Reading a YlxR family protein's surface through swaps in a minibinder

The surface our binder covers is mostly helical, a patch of proline, valine, isoleucine, tyrosine and alanines set among charged glutamates and lysines. It belongs to a YlxR family protein from Bacillota, and the binder is a minibinder of 90 residues. Every structure and binding outcome here comes from a model, and none is measured.

The target's sequence is: MKKPVVRTCIACRQEKEKKQMLRIVRDKDGNIKLDFTGKASGRGAYICDDPACIEKCVRHKLIGRALNAPVSDEVYEYIAKEYAKSKN

The binder starts as: GEEEEEEEYEAKLKELRKGNIVYSVLEEEVVRQLAKKKKVSKVEERKIIIAVIEDFKRTHPNISFAEFIKNMKKYVRDFLSKNGYAYLLQ

Predicted starting complex, target first:
């Protein structure tokens, strides 16, 4: 039996199957993106596909710590907008 | 004039965006719903966005992000319909 690949959510700190998570990646140009493919190059962090985790991430600015890089408020607005767009 | 008015509304929007992350998302949704018509000036678009955000702030001060995501599209559409902007939704 194959074991599922799991990752830890930066917001709730629970382990979940990677395929059920959203990946936040910083590309080579320094841009932060939601990576829906899982194949984008760069350092990544994972977050549950759950609006509560997104809200905590934005409120507590968790991406900068997870990616060890400064992350502007505009990036958090982008993340919230992209998440909302993906759910509508 | 109209240039001064446009700058005033943009400054207001910039300040509103600081208040809550959901306001930027509301702005984007209003723009998306209005984008089907080319008749809306930038000044009018900004006035509508401000009106939506201020109404939402007054009527949903404690909404969770989850409830916001579930309801935002309908809320914006209902606001536009109820406030005389239904003709912009076609």
């Amino acid at each position: 039996m194959k074991k599922p690949v799991v990752r830890t959510c930066i917001a709730c700190r629970q382990e979940k199957e990677k395929k059920q998570m959203l990946r936040i990646v910083r590309d080579k140009d320094g841009n932060i993106k939601l990576d829906f493919t899982g194949k984008a190059s760069g350092r990544g962090a994972y977050i549950c596909d759950d609006p509560a985790c997104i809200e905590k991430c934005v409120r507590h600015k968790l991406i900068g710590r997870a990616l060890n890089a400064p992350v502007s408020d505009e990036v958090y607005e982008y993340i919230a907008k992209e998440y909302a767009k993906s759910k509508n | 004039g109209e240039e001064e008015e446009e700058e005033e509304y943009e400054a207001k929007l910039k300040e509103l965006r600081k208040g809550n992350i959901v306001y930027s998302v509301l702005e984007e949704e209003v723009v998306r719903q209005l984008a089907k018509k080319k008749k809306v000036s930038k000044v009018e678009e900004r006035k509508i966005i401000i009106a939506v955000i201020e109404d939402f702030k007054r009527t949903h001060p404690n909404i969770s992000f989850a409830e916001f995501i579930k309801n935002m599209k309908k809320y914006v559409r209902d606001f536009l319909s109820k406030n005389g902007y239904a003709y912009l939704l076609q």

At the start, the binder's second helix sets Ile21, Ser24, Val25 and Glu28 along the target's Val58, Glu77, Ala80 and Lys81. Its fourth helix brings Phe65, Ala66, Ile69 and Met72 to the target's Pro51, Ile54, Glu55, Tyr83, Ala84 and Lys87. Each variant is made from the best design so far, the parent, and compared with it.

We begin with two swaps in the binder, Gly19 to Asp and Glu28 to Asp, and get a better predicted binder. Position 19, in a loop, has no steady target contact before or after, and the shorter acid at 28 still rests against the target's Lys81. These contacts don't explain the gain, and neither swap can be credited alone. Both are carried forward.

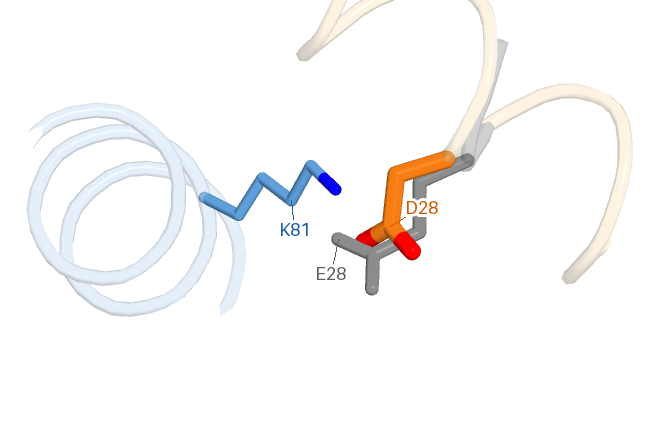
Glu28 to Asp beside the target's Lys81, with the old side chain in gray, the new one in orange and the target in blue. Dashes in these pictures mark polar contacts in a single prediction; the text counts only contacts that most of the models share.

On the fourth helix, Ala66 to Glu with Lys73 to Ala makes a far poorer predicted binder. Position 66 still meets the target's Pro51, and 73 still only grazes its Asn88. A charge beside the nonpolar proline ring may be costly, but we can't separate the swaps.

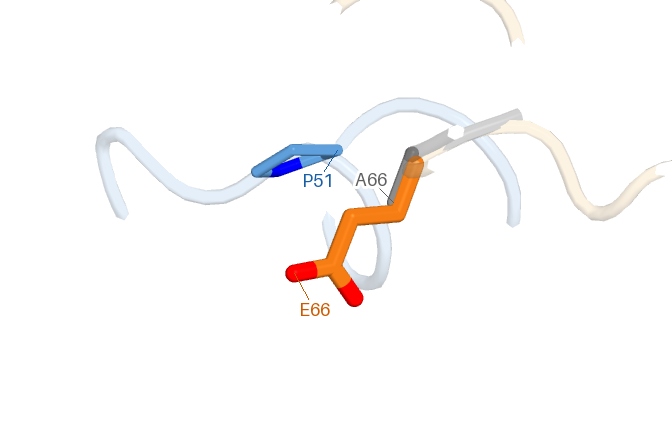
Ala66 to Glu, with the target's Pro51.

With Ala66 to Phe alone, the variant is a poorer predicted binder. The ring lies against the target's Pro51, as the methyl group did. Since both are nonpolar, size may be what matters here.

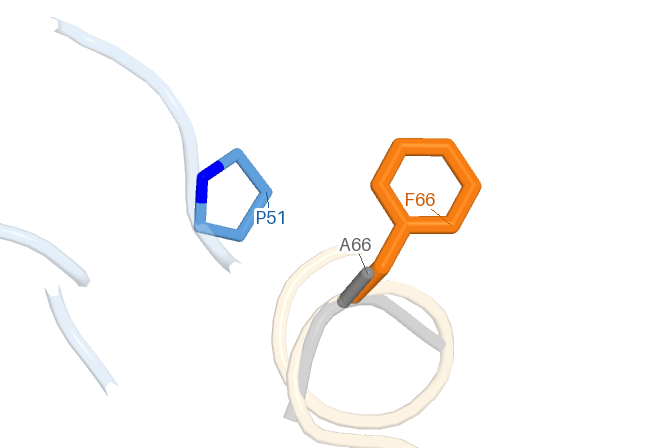
Ala66 to Phe, next to the target's Pro51.

Over on the second helix, Ile21 to Ala yields a far poorer predicted binder. Isoleucine leans on the target's Val58 and Glu77, and with alanine the binder can't be placed reliably. This parent appears to depend on the larger side chain's nonpolar contact.

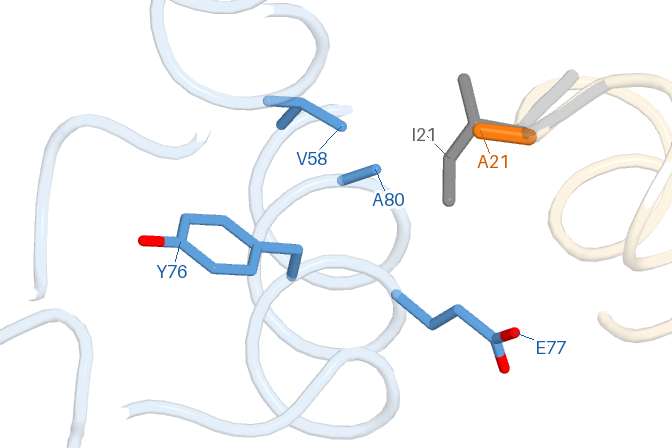
Ile21 to Ala, laid onto the parent's pose near the target's Val58, Tyr76, Glu77 and Ala80.

One turn along, Val25 to Lys also leaves us with a far poorer predicted binder. Valine sits against the target's Ala80 and Lys81, while the variant has no trustworthy pose. A long, positive side chain probably suits neither the nonpolar alanine nor the like-charged lysine.

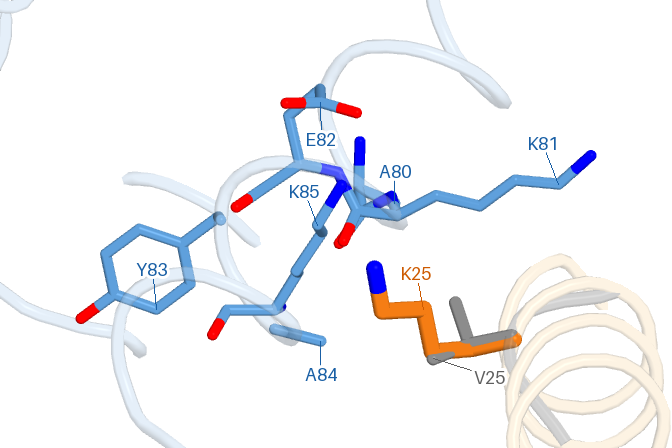
Val25 to Lys, overlaid on the parent's pose along the target's Ala80 through Lys85.

What about Val25 to Thr? It is a far poorer predicted binder. Threonine has valine's shape with a hydroxyl replacing a methyl, and it leaves the target's Ala80 and merely brushes its Lys81 and Ala84. The binder's Asp28 gains a salt bridge to that lysine, but its Ile21 and Phe65 lose the target's Val58 and Tyr83 respectively. Shape without nonpolar character seems insufficient.

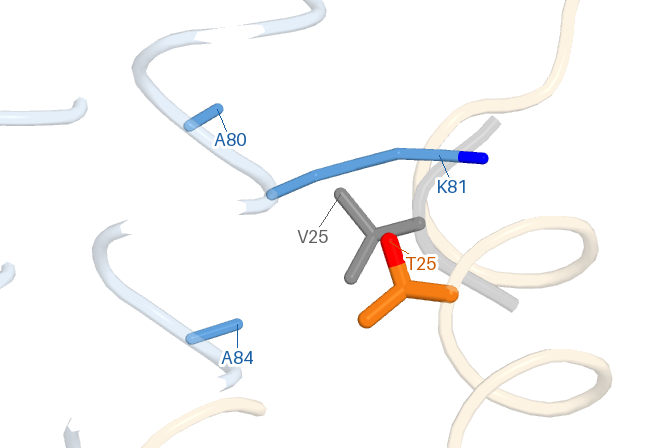
Val25 to Thr, facing the target's Ala80, Lys81 and Ala84.

Swapping Phe65 to Met produces a poorer predicted binder. Phenylalanine spans the target's Pro51, Ile54, Glu55 and Tyr83. Methionine keeps Pro51 and Glu55, with a backbone hydrogen bond to the latter, but gives up Ile54 and Tyr83. Although the binder's Ile69 picks up that tyrosine, a flexible chain likely fills the space less well than a ring.

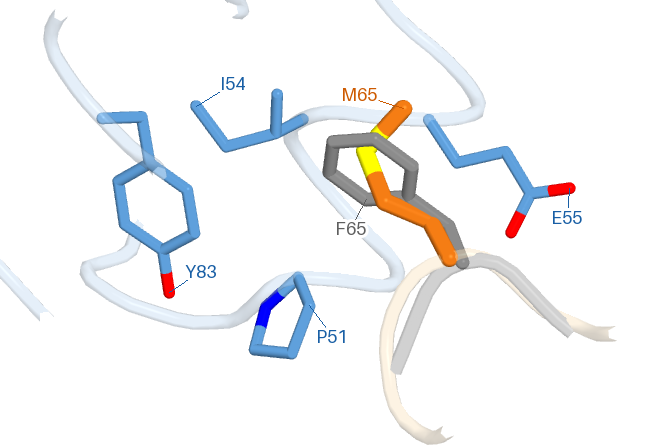
Phe65 to Met among the target's Pro51, Ile54, Glu55 and Tyr83.

The variant combining Val25 to Ser and Asp28 to Ser is a far poorer predicted binder, and its placement is uncertain. It removes both the valine against the target's Ala80 and the acid beside its Lys81. Either loss could matter, though the result agrees with threonine's at 25.

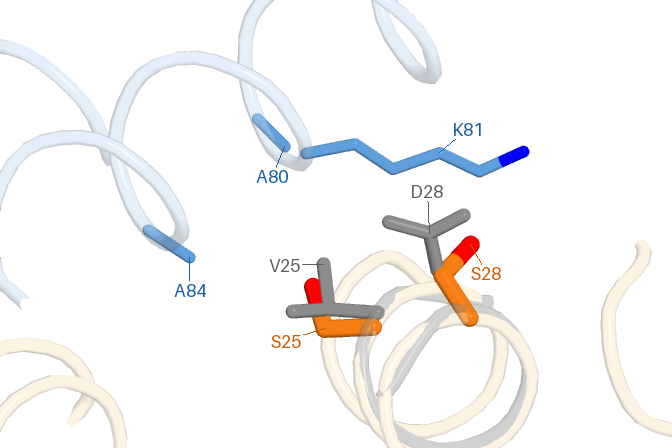
Val25 to Ser and Asp28 to Ser, laid onto the parent's pose by the target's Ala80, Lys81 and Ala84.

Phe65 to Tyr adds a hydroxyl, and the result is a far poorer predicted binder. No dependable pose emerges, so we can only infer that the ring's site, between the target's Ile54 and Tyr83, lacks room or a partner for a polar tip.

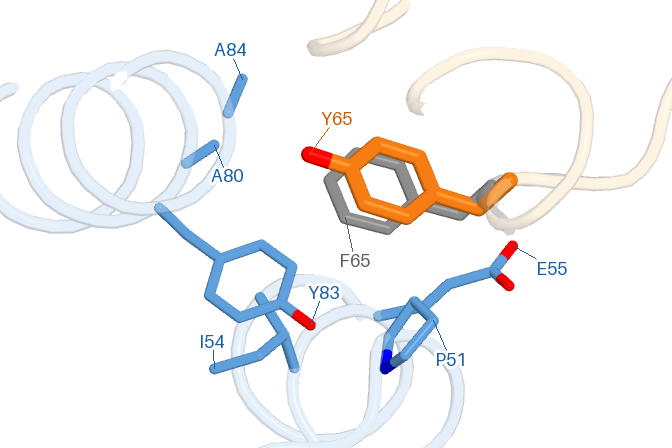
Phe65 to Tyr, overlaid on the parent's pose among the target's Pro51, Ile54, Glu55 and Tyr83.

Take Lys73 to Met, and the predicted binder is about as good as its parent. Methionine settles against the target's Asn88, which lysine only skims, but that contact at the end of the target's chain seems to add little. Lysine stays.

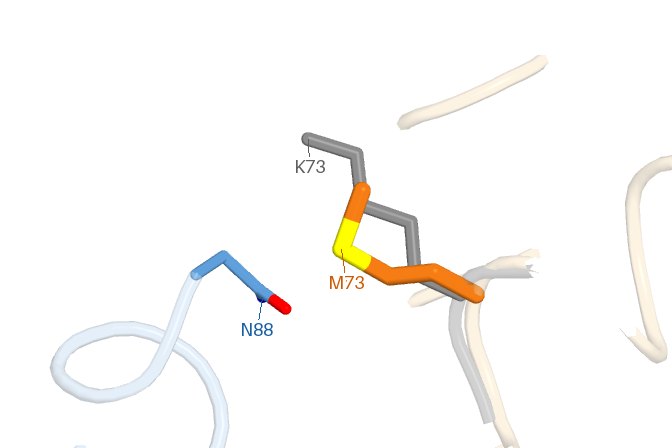
Lys73 to Met, with the target's Asn88.

Val25 to Ile gives a poorer predicted binder. Isoleucine keeps the target's Ala80 and Lys81 and adds Ala84, and the binder's Asp28 forms a salt bridge to that lysine. Meanwhile the binder's Ile21 loses the target's Val58, and its Ser24 comes away from the target's Glu77. The extra carbon may wedge the helix outward.

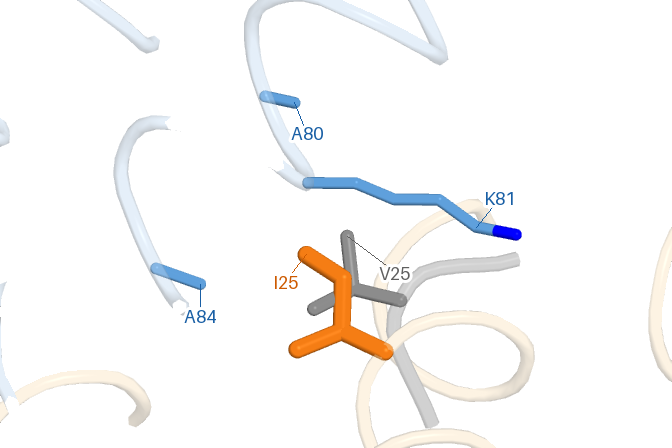
Val25 to Ile, opposite the target's Ala80, Lys81 and Ala84.

Next door, Ser24 to Ile makes a better predicted binder. Serine touches the target's Glu77, whereas isoleucine reaches both Glu77 and Lys81. Charged side chains have hydrocarbon stems, and covering these plausibly helps. Other contacts shift too: the binder's Val25 trades the target's Lys81 for Ala84, its Ile69 trades Ala84 for Pro51, and its Met72 gains the target's Asn88. This variant becomes the parent.

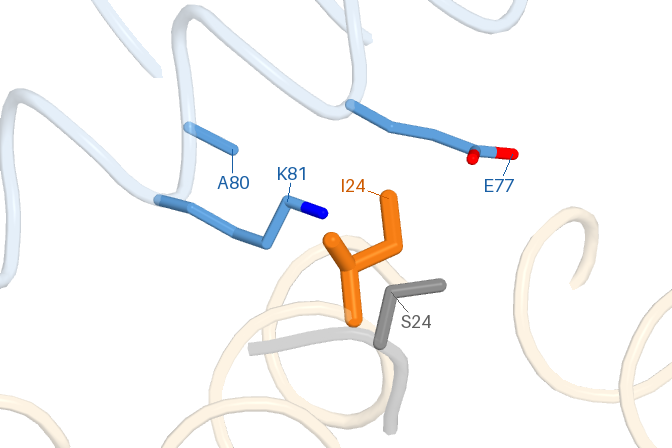
Ser24 to Ile, alongside the target's Glu77, Ala80 and Lys81.

Pair Arg17 to Asn with Ala66 to Leu, and we have a far poorer predicted binder. Position 17, on the first helix, loses its faint contact with the target's Glu77. Leucine meets the target's Pro51, while the binder's Ile69 moves off that proline to the target's Ala84. Crowding at 66 would fit the earlier variants, but the lost arginine may contribute.

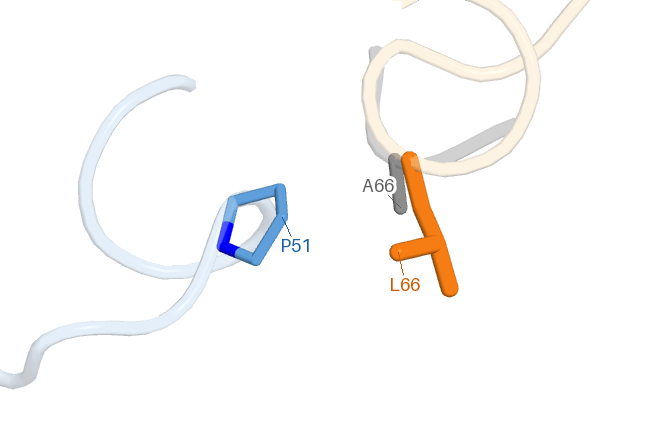
Ala66 to Leu, beside the target's Pro51.

With Ile24 to Gln, the variant is a far poorer predicted binder. Where isoleucine lay across the target's Glu77 and Lys81, glutamine yields no convincing arrangement. Taken with serine, this suggests that nonpolar surface counts for more here than hydrogen bonding.

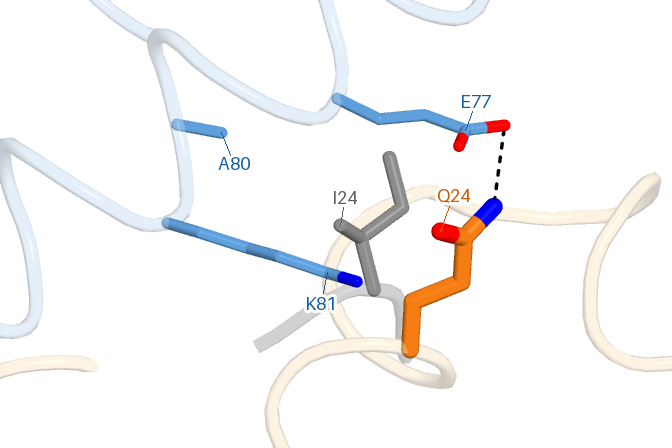
Ile24 to Gln, with the target's Glu77, Ala80 and Lys81.

A far poorer predicted binder also comes from Val25 to Phe. The parent's valine nestles against the target's Ala80 and Ala84, and the variant can't be positioned with confidence. Alanines let helices approach closely, which probably leaves no space for a ring.

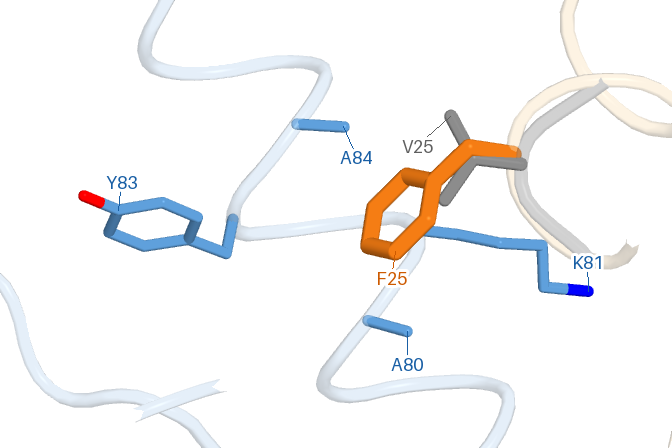
Val25 to Phe, laid onto the parent's pose near the target's Ala80, Lys81, Tyr83 and Ala84.

Ile21 to Trp results in a poorer predicted binder. Tryptophan touches the target's Glu55, Val58 and Ala80, as isoleucine does in this parent. However, the shifts at the binder's Val25, Ile69 and Met72 that came with Ile24 are reversed, so its bulk may reseat the binder.

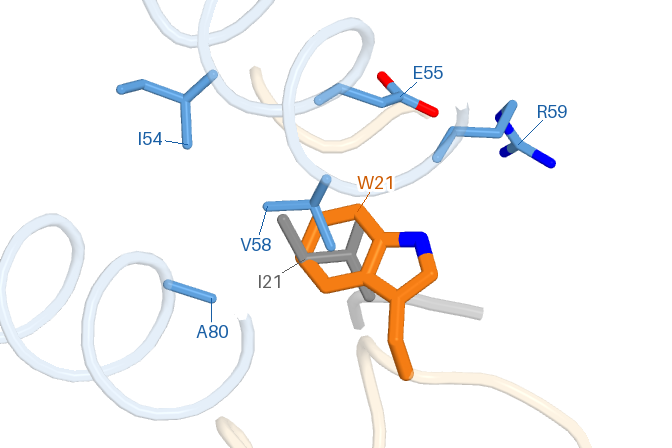
Ile21 to Trp among the target's Ile54, Glu55, Val58, Arg59 and Ala80.

Now comes Ile21 to Ala on the current parent, and this time it is a better predicted binder. Alanine keeps only the target's Val58. The binder's Arg17 gains close contact and a salt bridge with the target's Glu77, although its Lys18 nears the target's like-charged Lys61. The only difference from the earlier alanine variant is Ile24, which may supply enough nonpolar contact for a small residue at 21 to become useful, perhaps by allowing a closer approach. Ala21 is carried forward.

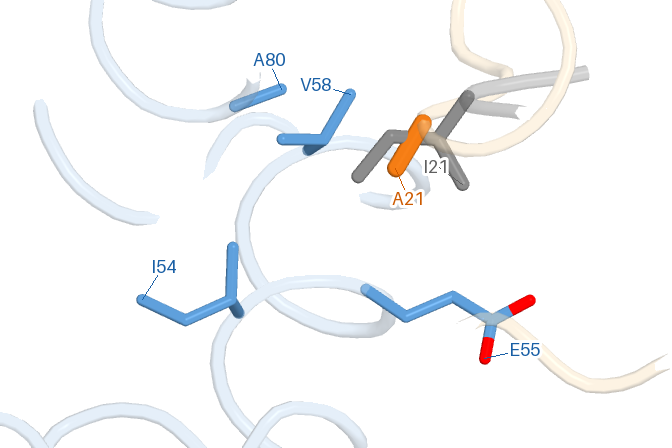
Ile21 to Ala, facing the target's Ile54, Glu55, Val58 and Ala80.

From there, Val25 to Leu gives a far poorer predicted binder. Leucine adds the target's Lys81 to Ala80 and Ala84, but salt bridges from the binder's Arg17 and Lys18 to the target's Glu77 and Asp73 disappear. As with isoleucine, extra bulk at 25 appears to cost contacts elsewhere.

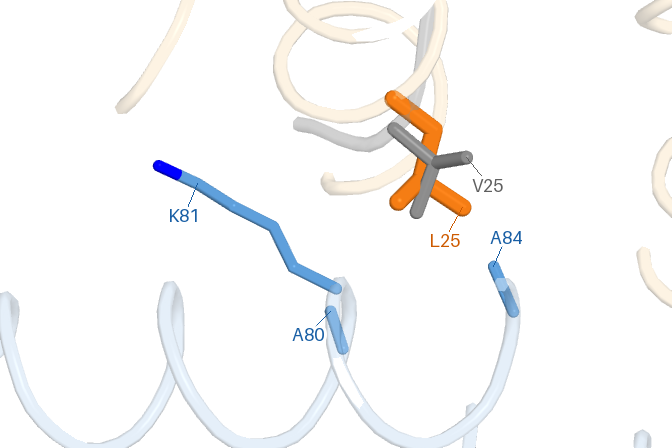
Val25 to Leu, against the target's Ala80, Lys81 and Ala84.

Together, Asp19 to Trp and Val22 to Lys make a far poorer predicted binder. The loop aspartate has a salt bridge to the target's Lys61, while lying near its like-charged Asp73. Tryptophan instead rests on the target's Arg59 and Lys61. Lysine at 22 forms a salt bridge with the target's Glu55, which valine hardly reaches, but the binder's Arg17 loosens against the target's Glu77 and its Lys18 loses the bridge to Asp73. Disturbing this charged network may be the cost, though neither swap is isolated.

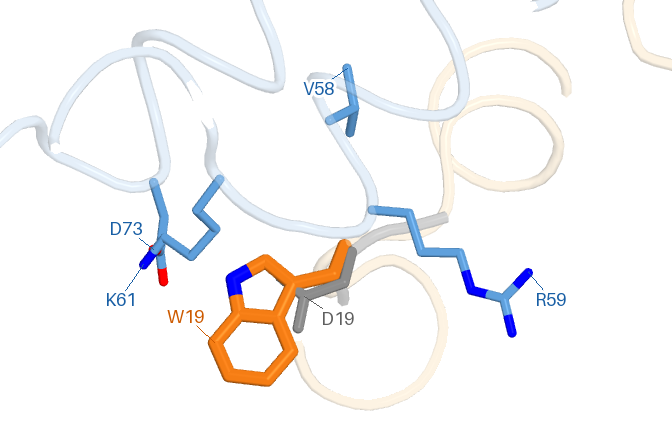
Asp19 to Trp, near the target's Val58, Arg59, Lys61 and Asp73.

The best design overall, a far better predicted binder than the start, carries Gly19 to Asp, Ile21 to Ala, Ser24 to Ile and Glu28 to Asp.

Its sequence is: GEEEEEEEYEAKLKELRKDNAVYIVLEDEVVRQLAKKKKVSKVEERKIIIAVIEDFKRTHPNISFAEFIKNMKKYVRDFLSKNGYAYLLQ

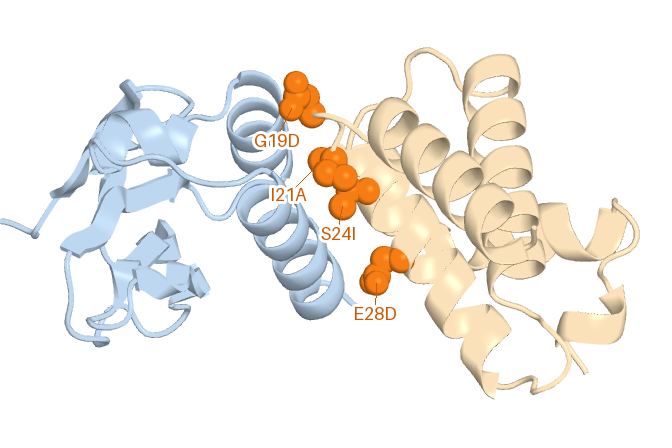
The final complex, with the target in pale blue, the binder in pale orange and the side chains that differ from the start as orange spheres.

So what does this target want? The predictions favor nonpolar side chains of closely matched size on the binder's second and fourth helices. They favor phenylalanine at 65 against the target's Ile54 and Tyr83, valine at 25 against its Ala80 and Ala84, and isoleucine at 24 across its Glu77 and Lys81. Alanine is preferred at 66, and at 21 once Ile24 is present. The binder's Ile69 and Met72 extend the interface but are untested, and its Arg17, Lys18 and Asp19 supply salt bridges whose separate value is unknown. The predictions disfavor polar residues at 24 and 25, anything larger than valine at 25, methionine or tyrosine at 65, and bulky rings at 21 or 66.